# Nanobody design against a bacterial leucine-rich repeat protein

The target was a bacterial leucine-rich repeat protein. Its binding site spanned helices, strands and adjoining loops, mixing hydrophobic patches with charged side chains.

Target sequence: MMTSLDKYLEIIKKGFSERENLMAMEPLHSIEEIAPLLDETLTYKEFIDINRLLRQKYIVENPEDMLKDVDFNQLSLPSNTRVIYLMGSKSDVLDFSIYEQVEKILLVGARRVRKIILPQNDCVKALGISSMTNLETIENISFHTGMRYLHVDYGVKLPDFDFIRDLNQLLYLSFTANKNLPELDFIQSSSELRFLDFVDTSIFNYASTVSYLKSLKHLRFLTTGRTNQKQRELLRRELPHVCMREE

Starting nanobody: EVQLVESGGGVVQPGGSLRLSCAASGFTFSRYSMYWYRQAAGIERELIASILPGDFTEYVDSVKGRFTISRDNSENTMYLQMNSLRAEDTGLYYCAAAYGPFPGIRRTYLIDYWGQGTLVTVSS

In silico complex, binder last:
């Protein structure tokens, strides 16, 4: 399988016509395999294809490992488990603290869950949270300062995103807040960030948020929620090196 | 070659029902999340329902309780049962697919494959 940077670049450049080649690739164990690709000069479509690669081949290593509607508190996974995928849950607390080697966690549609407890270590490199409509807290997330990938999709009841201030090595951040945010001040510490997506998140103080985005010197790709013409003009003027959706 | 072919659209009175089908070919159907999107005239396509590998379903609020998404992996077919139809349900209904276990995405840029659409008209 192709693992060199040149092979990934070739596949991404072909993505317009050869999507099944991307699907046939071996999973990415580490985001470091493609991190240098994000520093290349890329089109919007090519950045979208990298987003697909991360969502389809990085956060998901083996889709057949997905556990559906289990009672996680009564489940006995091996202690050396590196990757946990859950769809649904019968528990209101997901306690991962005993899985001290876990590196990737993907949680989908676990609507009963109000709390996640991560191990008190720095081993979680990727966390994906989708459709967890009652999630209120992620305990111990601040220990995982080496986290590279975070997505928090639609339906999350987190009171704020201040914990992101401690995740200063993120390359990829995608989130949807359930409420209007005053600004995105919590992203200023994410100095390594290349990918930012806050689709469906309304921002009250857009000018201050653009100022924070300017401080992210490695930012390459940005997807926002709905914007007016003044906001679009501000983004293009202040972030000339960032690839954005053209409409 | 990948194909997504919608069928079952038509004209129906308010309060009526329709069942849409999406026949898929050219990919490993069971590994894909499947979606229904709706496009009214002059409006961008909007997600209305999704069904993931493992049959987890999700709906937007405007269709909850009225629409039911389902899939038959042995027939490579996804369905949308639409009940209690309203005039605002009128539009072009698209089948869509994306690899992996991701719930409905409000932005279309992560969709791998699109169907051609089938028209639903709800009028008295």
């Amino acid at each position: 399988m192709m693992t060199s940077l040149d092979k990934y670049l070739e596949i991404i450049k072909k993505g317009f016509s050869e999507r099944e080649n991307l699907m046939a690739m071996e999973p990415l164990h580490s985001i470091e395999e493609i991190a240098p690709l994000l520093d290349e000069t890329l089109t919007y479509k090519e950045f979208i294809d990298i987003n697909r690669l991360l969502r389809q081949k990085y956060i998901v290593e083996n889709p057949e490992d997905m556990l559906k509607d289990v009672d996680f508190n009564q489940l006995s996974l091996p202690s050396n488990t590196r990757v946990i995928y859950l769809m649904g849950s019968k528990s209101d607390v997901l306690d991962f603290s005993i899985y001290e080697q876990v590196e990737k966690i993907l949680l989908v549609g676990a609507r009963r869950v109000r709390k996640i407890i991560l191990p008190q270590n720095d081993c979680v490199k990727a966390l994906g949270i989708s459709s967890m409509t009652n999630l209120e807290t992620i305990e111990n997330i601040s220990f995982h300062t080496g986290m590279r990938y975070l997505h928090v999709d639609y339906g999350v009841k987190l009171p704020d995103f201040d914990f992101i201030r401690d995740l200063n090595q993120l390359l990829y951040l995608s989130f949807t807040a359930n409420k209007n945010l005053p600004e995105l001040d919590f992203i200023q510490s994410s100095s390594e960030l290349r990918f930012l997506d806050f689709v469906d998140t309304s921002i009250f103080n857009y000018a201050s948020t653009v100022s924070y985005l300017k401080s992210l010197k490695h930012l390459r790709f940005l997807t926002t929620g709905r914007t007016n013409q003044k906001q679009r003009e501000l983004l293009r003027r202040e972030l000339p090196h960032v690839c954005m959706r053209e409409e | 070659e990948v194909q997504l072919v919608e069928s079952g659209g038509g004209v129906v009175q308010p309060g009526g029902s329709l069942r849409l089908s999406c026949a898929a070919s050219g990919f490993t159907f069971s590994r894909y999340s499947m979606y229904w999107y709706r496009q009214a005239a002059g409006i961008e396509r909007e997600l209305i329902a999704s069904i993931l590998p493992g049959d987890f379903t999700e709906y937007v609020d405007s269709v909850k309780g009225r629409f039911t998404i389902s899939r038959d992996n042995s027939e490579n077919t996804m369905y949308l049962q639409m009940n209690s139809l309203r005039a605002e349900d009128t539009g072009l209904y698209y089948c869509a697919a994306a690899y992996g276990p991701f719930p409905g995405i409000r932005r279309t840029y992560l969709i791998d494959y699109w169907g051609q659409g089938t028209l639903v008209t709800v009028s008295s």

All structures and outcomes were computed, and none was measured experimentally. Numbering is sequential along each chain and follows no antibody scheme.

At the start, Arg31 in the nanobody's CDR1 loop paired with target Glu64, CDR2 covered target Met87 and Arg111, and CDR3 stretched across the helices and strands. Each mutant was made from the best design so far and compared with it.

## 1. Positions 104 and 107

With phenylalanine in place of Gly104 and histidine in place of Arg107, both in CDR3, computed binding was about unchanged. The phenyl ring reached target Ser131 and Tyr154, and histidine hydrogen-bonded to target Asp197. Binder Tyr109 lost its own bond to that aspartate, possibly offsetting the gains. The starting design was retained.

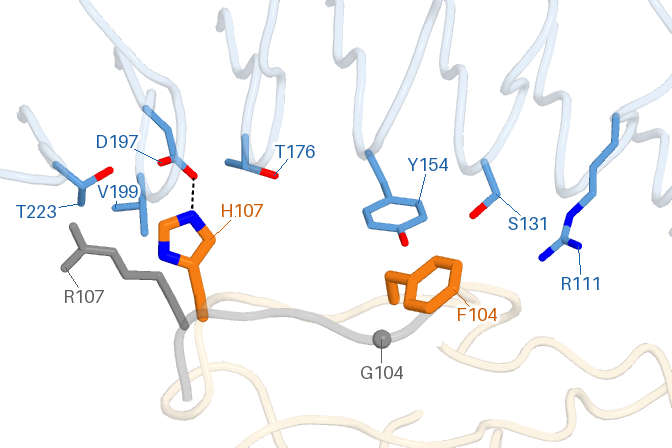
His107 and Phe104 (orange) and the old residues (gray), with target Ser131, Tyr154 and Asp197 (blue). Each close-up shows one of several predicted models, with close polar atoms joined by dashes; a bond that most other predictions lack is treated as absent in the text.

## 2. Positions 99 and 112

Arginine in place of Tyr99 and isoleucine in place of Asp112, in CDR3, sent computed binding sharply down. Tyrosine had rested against target Met23 and Gln56, and aspartate had formed a salt bridge with target Arg52, which isoleucine cannot do. The mutant could not be placed reliably, so its contacts were unknown.

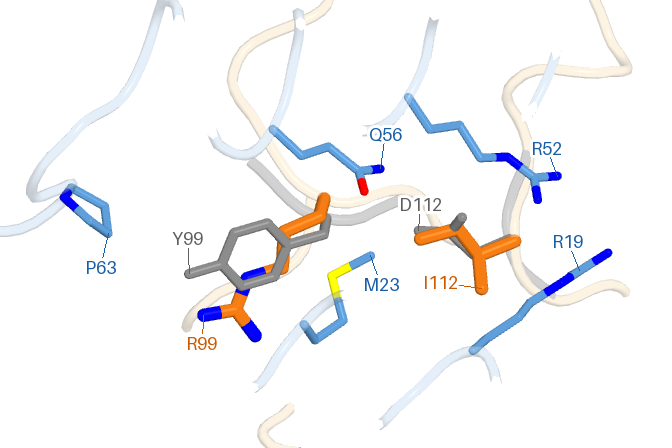
Arg99 and Ile112 overlaid on the earlier pose, with target Met23, Arg52 and Gln56.

## 3. Positions 53, 109 and 113

Phenylalanine in place of Pro53 in CDR2, with asparagine in place of Tyr109 and aspartate in place of Tyr113 in CDR3, left computed binding roughly level. Phe53 met target Pro63, and Asp113 paired with target Arg19. These gains may have balanced the loss of tyrosine's contacts with target Asp197 and Thr223. The mutations were not kept.

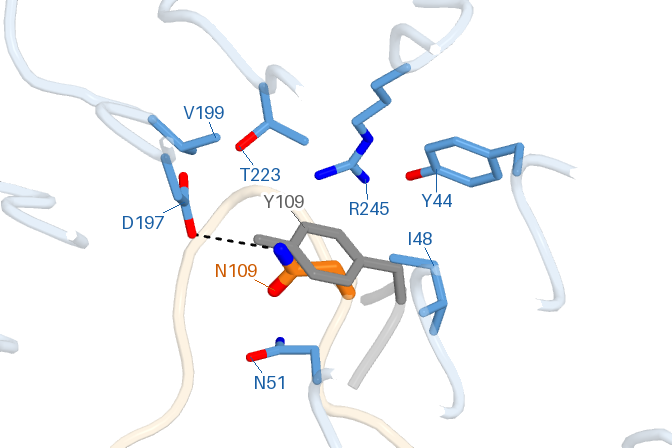
Asparagine in place of Tyr109, with target Ile48, Asp197 and Thr223.

## 4. Positions 53, 56 and 106

The mutant with isoleucine in place of both Pro53 and Phe56 in CDR2, and tyrosine in place of Arg106 in CDR3, was expected to be a weaker binder. Ile56 still touched target Met87 but lacked the ring's reach to target Gly109 and Arg111. Tyr106 traded a salt bridge with target Asp200 for contact with target Tyr154 and Thr176. Either loss could have mattered.

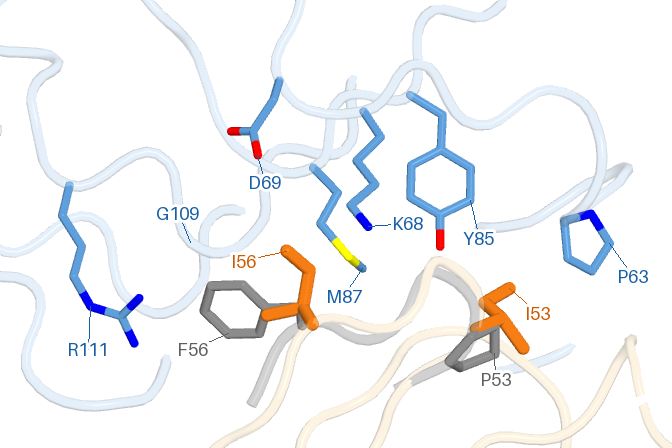
Isoleucine in place of Phe56 and Pro53, with target Pro63, Met87 and Arg111.

## 5. Positions 54 and 109

With leucine in place of Gly54 in CDR2 and aspartate in place of Tyr109 in CDR3, computed binding went up greatly, and this became the best design so far. Leucine preserved a backbone hydrogen bond to target Lys68 and added nonpolar contact with that residue and target Met66. Aspartate stayed against target Ile48 and hydrogen-bonded to target Tyr44. Both plausibly helped, but their effects were not separated.

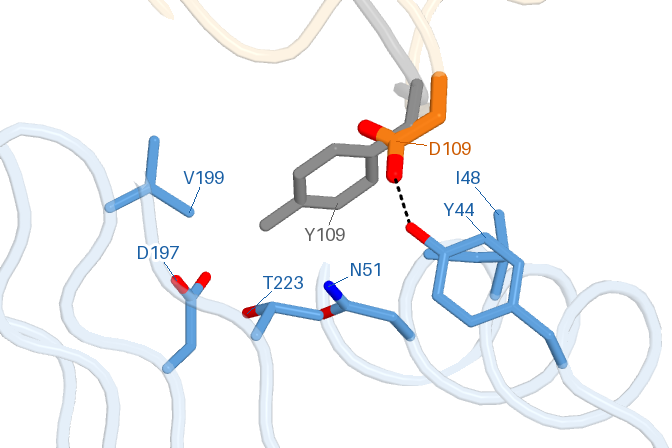
Aspartate in place of Tyr109, with target Tyr44 and Ile48.

## 6. Positions 54, 56 and 99

Valine in place of Leu54, threonine in place of Phe56 and valine in place of Tyr99 were expected to make a much weaker binder. In CDR2, Val54 no longer reached target Met66, and Thr56 lost target Met87 and Gly109. Val99 found no lasting partner. The smaller side chains probably covered this surface less well.

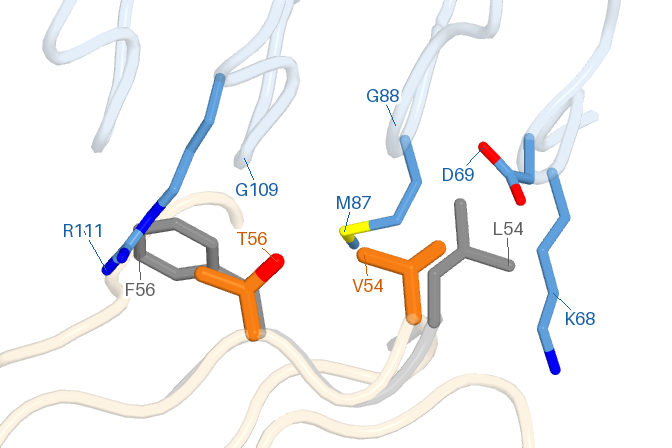
Val54 and Thr56 with target Lys68, Met87 and Arg111, the old binder overlaid on the new pose.

## 7. Positions 31 and 102

With glutamate in place of Arg31 in CDR1 and methionine in place of Phe102 in CDR3, computed binding went far down. The charge reversal removed the salt bridge to target Glu64 and may have introduced repulsion. Methionine still lay against target Arg55 but lost the ring's hydrophobic contact with target Val60.

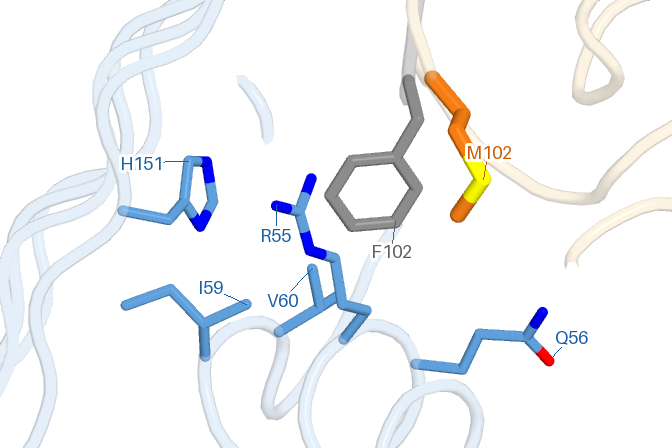
Methionine in place of Phe102, with target Arg55, Val60 and His151.

## 8. Positions 32 and 110

Valine in place of Tyr32 in CDR1 and glutamate in place of Leu110 in CDR3 brought computed binding down. Valine lost a marginal contact with target Met23, while glutamate hydrogen-bonded to target Asn51 and touched target Arg52. These contacts did not clearly explain the decline, although partly burying a charge can be costly.

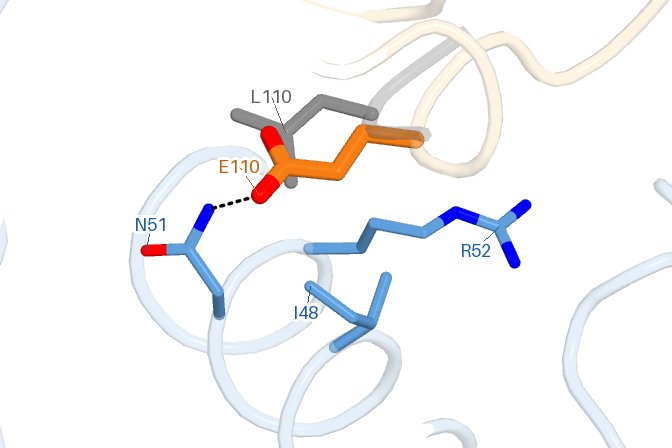
Glutamate in place of Leu110, with target Ile48, Asn51 and Arg52.

## 9. Positions 30, 100 and 111

With arginine in place of Ser30 in CDR1, and leucine in place of Gly100 and valine in place of Ile111 in CDR3, the mutant was expected to be a far weaker binder. Serine's hydrogen bond to target Glu64 disappeared, whereas Val111 kept the backbone bond to target Arg52. Leu100 reached target Arg55 and Gln56, but its bulk may have disturbed the loop.

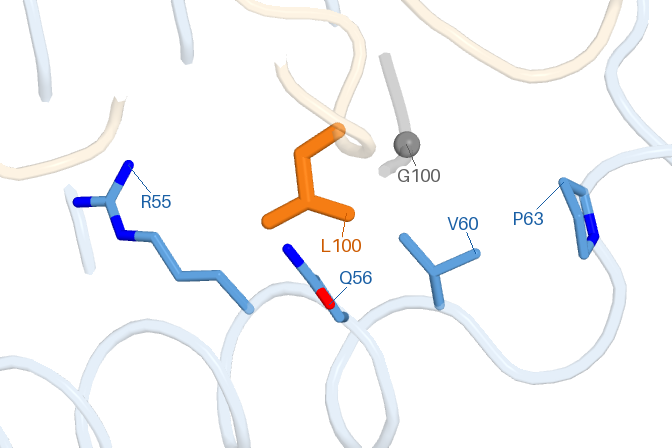
Leucine in place of Gly100, with target Arg55, Gln56 and Pro63.

## 10. Positions 99 and 107

With glycine in place of Tyr99 and histidine in place of Arg107, computed binding went up, and both CDR3 mutations were carried forward. Glycine gave up most of tyrosine's contact. Histidine hydrogen-bonded to target Tyr44 and Asp197, while binder Asp109 gained a salt bridge with target Arg245. Removing arginine's nearby positive charge may have favored that pairing, which was unavailable in mutant 1 with tyrosine at position 109.

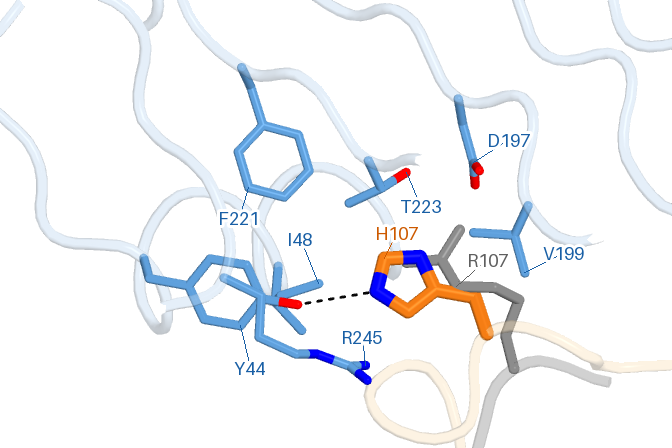
Histidine in place of Arg107, with target Tyr44, Asp197 and Arg245.

## 11. Positions 57, 104 and 105

The mutant with alanine in place of Thr57 in CDR2, and phenylalanine in place of Gly104 and proline in place of Ile105 in CDR3, was expected to be a stronger binder. It became the best design so far. Phe104 lay against target Tyr154, and its backbone hydrogen-bonded to target Arg55. Binder Arg106 left target Asp200 to engage target Asp153, Ser174 and Phe175. Ala57 and Pro105 only grazed the target, though proline may have helped set the loop's shape.

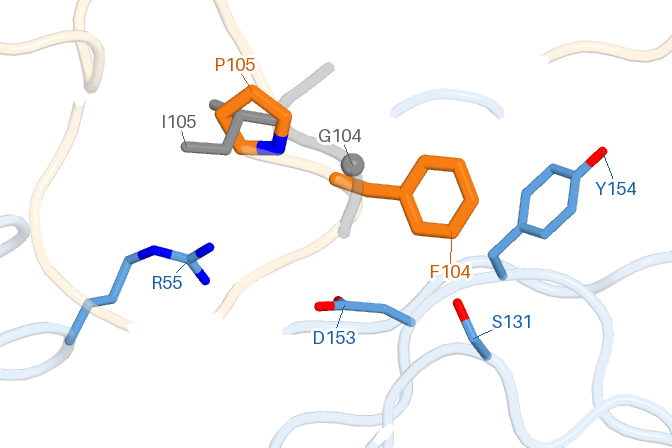
Phe104 and Pro105, with target Arg55, Asp153 and Tyr154.

## 12. Positions 107 and 109

Restoring arginine in place of His107 and tyrosine in place of Asp109 drove computed binding steeply down. Arginine paired with target Glu247, but the hydrogen bond and salt bridge these positions had made to target Arg245 vanished, as did the bond to target Tyr44. Binder Arg106 also lost target Asp153, suggesting that these loop residues depended on one another.

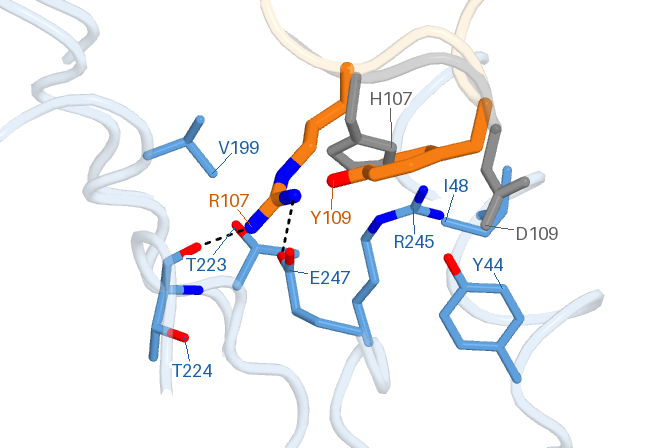
Tyr109 and Arg107, with target Tyr44, Arg245 and Glu247.

## 13. Positions 108 and 110

Glutamate in place of Thr108 and glutamine in place of Leu110, both in CDR3, were expected to give a much weaker binder. Threonine's hydrogen bond to target Arg245 was lost, and glutamate formed no stable replacement despite its complementary charge. The more polar glutamine did not reproduce leucine's fit against target Asn51.

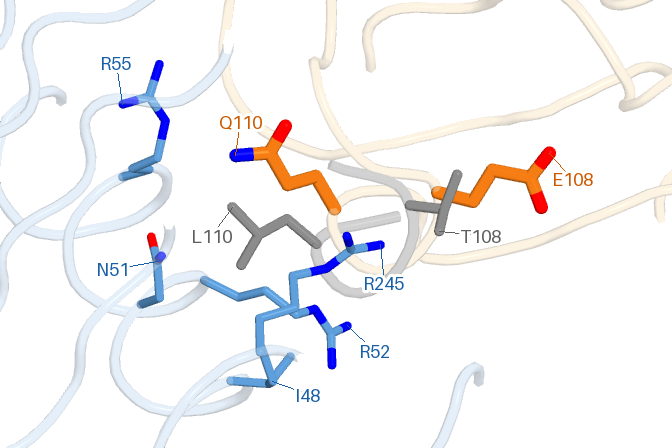
Gln110 and Glu108, with target Asn51, Arg55 and Arg245.

## 14. Positions 31, 107 and 109

With lysine in place of Arg31, asparagine in place of His107 and tyrosine in place of Asp109, computed binding went down sharply. Arg31 had made little contact by this stage, so the CDR3 mutations were the likelier cause. Asn107 hydrogen-bonded to target Asp197 and Tyr109 to target Thr223, but neither held target Arg245.

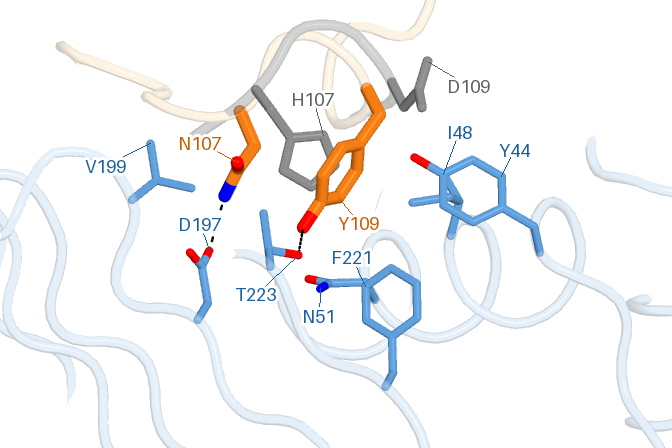
Tyr109 and Asn107, with target Ile48, Asp197 and Thr223.

## 15. Positions 102, 107 and 109

Carrying arginine in place of Phe102, leucine in place of His107 and glutamate in place of Asp109, this CDR3 mutant was expected to be a far weaker binder. Arg102 brought a like charge near target Arg55, and leucine could not replace histidine's hydrogen bond to target Arg245. Glutamate kept the salt bridge there but lost the bond to target Tyr44. Any of these could have contributed.

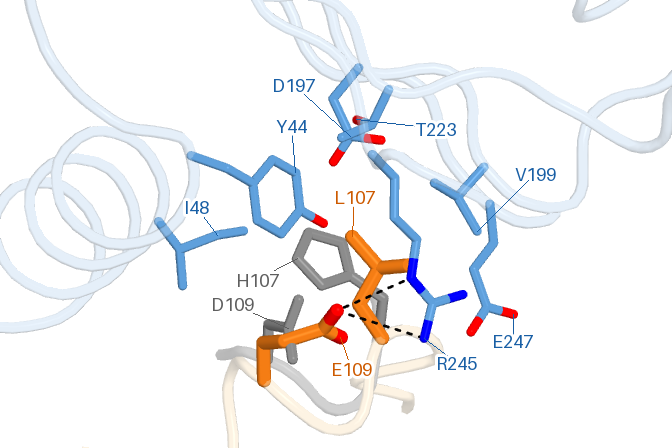
Glu109 and Leu107, with target Tyr44, Thr223 and Arg245.

## 16. Positions 106 and 107

Serine in place of Arg106 and arginine in place of His107 took computed binding far down. Arg106 had formed salt bridges with target Asp153 and Asp197 and hydrogen bonds with target Ser174, Phe175 and Thr176. Short, neutral serine offered only a backbone bond to target Tyr154. Arg107 paired with target Asp197 but left target Arg245, apparently a poor exchange.

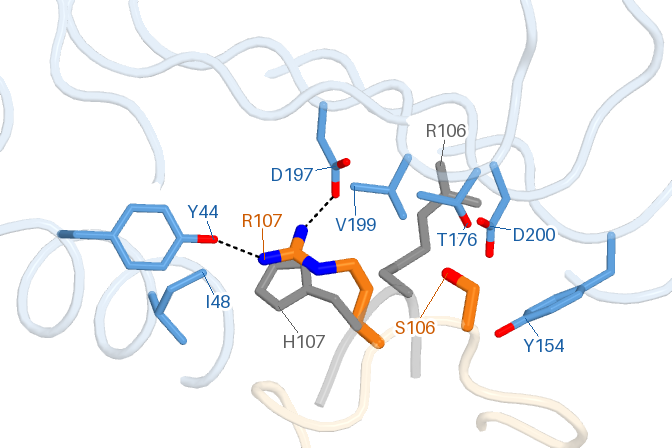
Ser106 and Arg107, with target Tyr154, Thr176 and Asp197.

## 17. Positions 101, 106 and 109

With tyrosine in place of Pro101, leucine in place of Arg106 and valine in place of Asp109, all in CDR3, computed binding went down heavily. Tyrosine gained target Pro63 and Met87 but lost target Leu106. The new leucine and valine still touched the target, but the salt bridges at both positions were gone, probably outweighing any added hydrophobic contact.

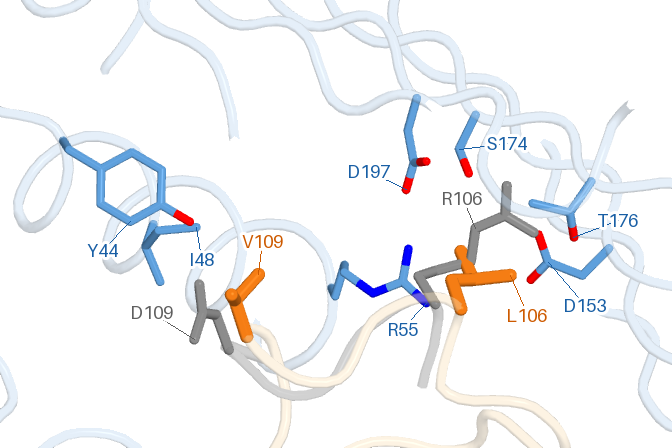
Binder Leu106 and Val109, with target Tyr44, Ile48, Asp153 and Asp197.

## The best design and what the predictions favor

Mutant 11 was the best overall and was expected to be a much stronger binder than the starting nanobody. It carried Leu54, Ala57, Gly99, Phe104, Pro105, His107 and Asp109, accumulated from mutants 5, 10 and 11.

Final sequence: EVQLVESGGGVVQPGGSLRLSCAASGFTFSRYSMYWYRQAAGIERELIASILPLDFAEYVDSVKGRFTISRDNSENTMYLQMNSLRAEDTGLYYCAAAGGPFPFPRHTDLIDYWGQGTLVTVSS

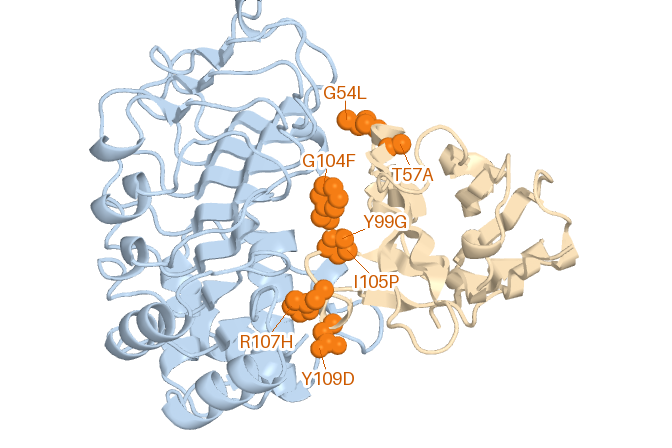
The final complex, with the target pale blue, the binder pale orange and side chains that differ from the start as orange spheres.

Every mutant combined mutations, so preferences at single positions are inferences. In CDR3, the predictions favored charges matched to their surroundings: arginine at 106 for target Asp153 and Asp197, and aspartate at 109 for target Tyr44 and Arg245. Between them, binder His107 and Thr108 supplied hydrogen bonds to that same target arginine.

Around this polar center, the predictions favored nonpolar side chains. Binder Leu54 and Phe56 covered the patch around target Met87, beside the salt bridge from binder Glu58 to target Arg111. The proline and phenylalanine rings at binder positions 101 to 104 covered target Val60, Arg55, Val108 and Tyr154. On the helical side, binder Leu110 fitted against target Asn51, and binder Asp112 paired with target Arg52.

The changes to avoid, all found in mutants with weaker predicted binding, were smaller side chains at binder positions 54 and 56, bulk at 100, positive charge at 102, glutamate at 31, 108 or 110, replacement of His107 once Asp109 was present, and loss of the charges at 106, 109 or 112.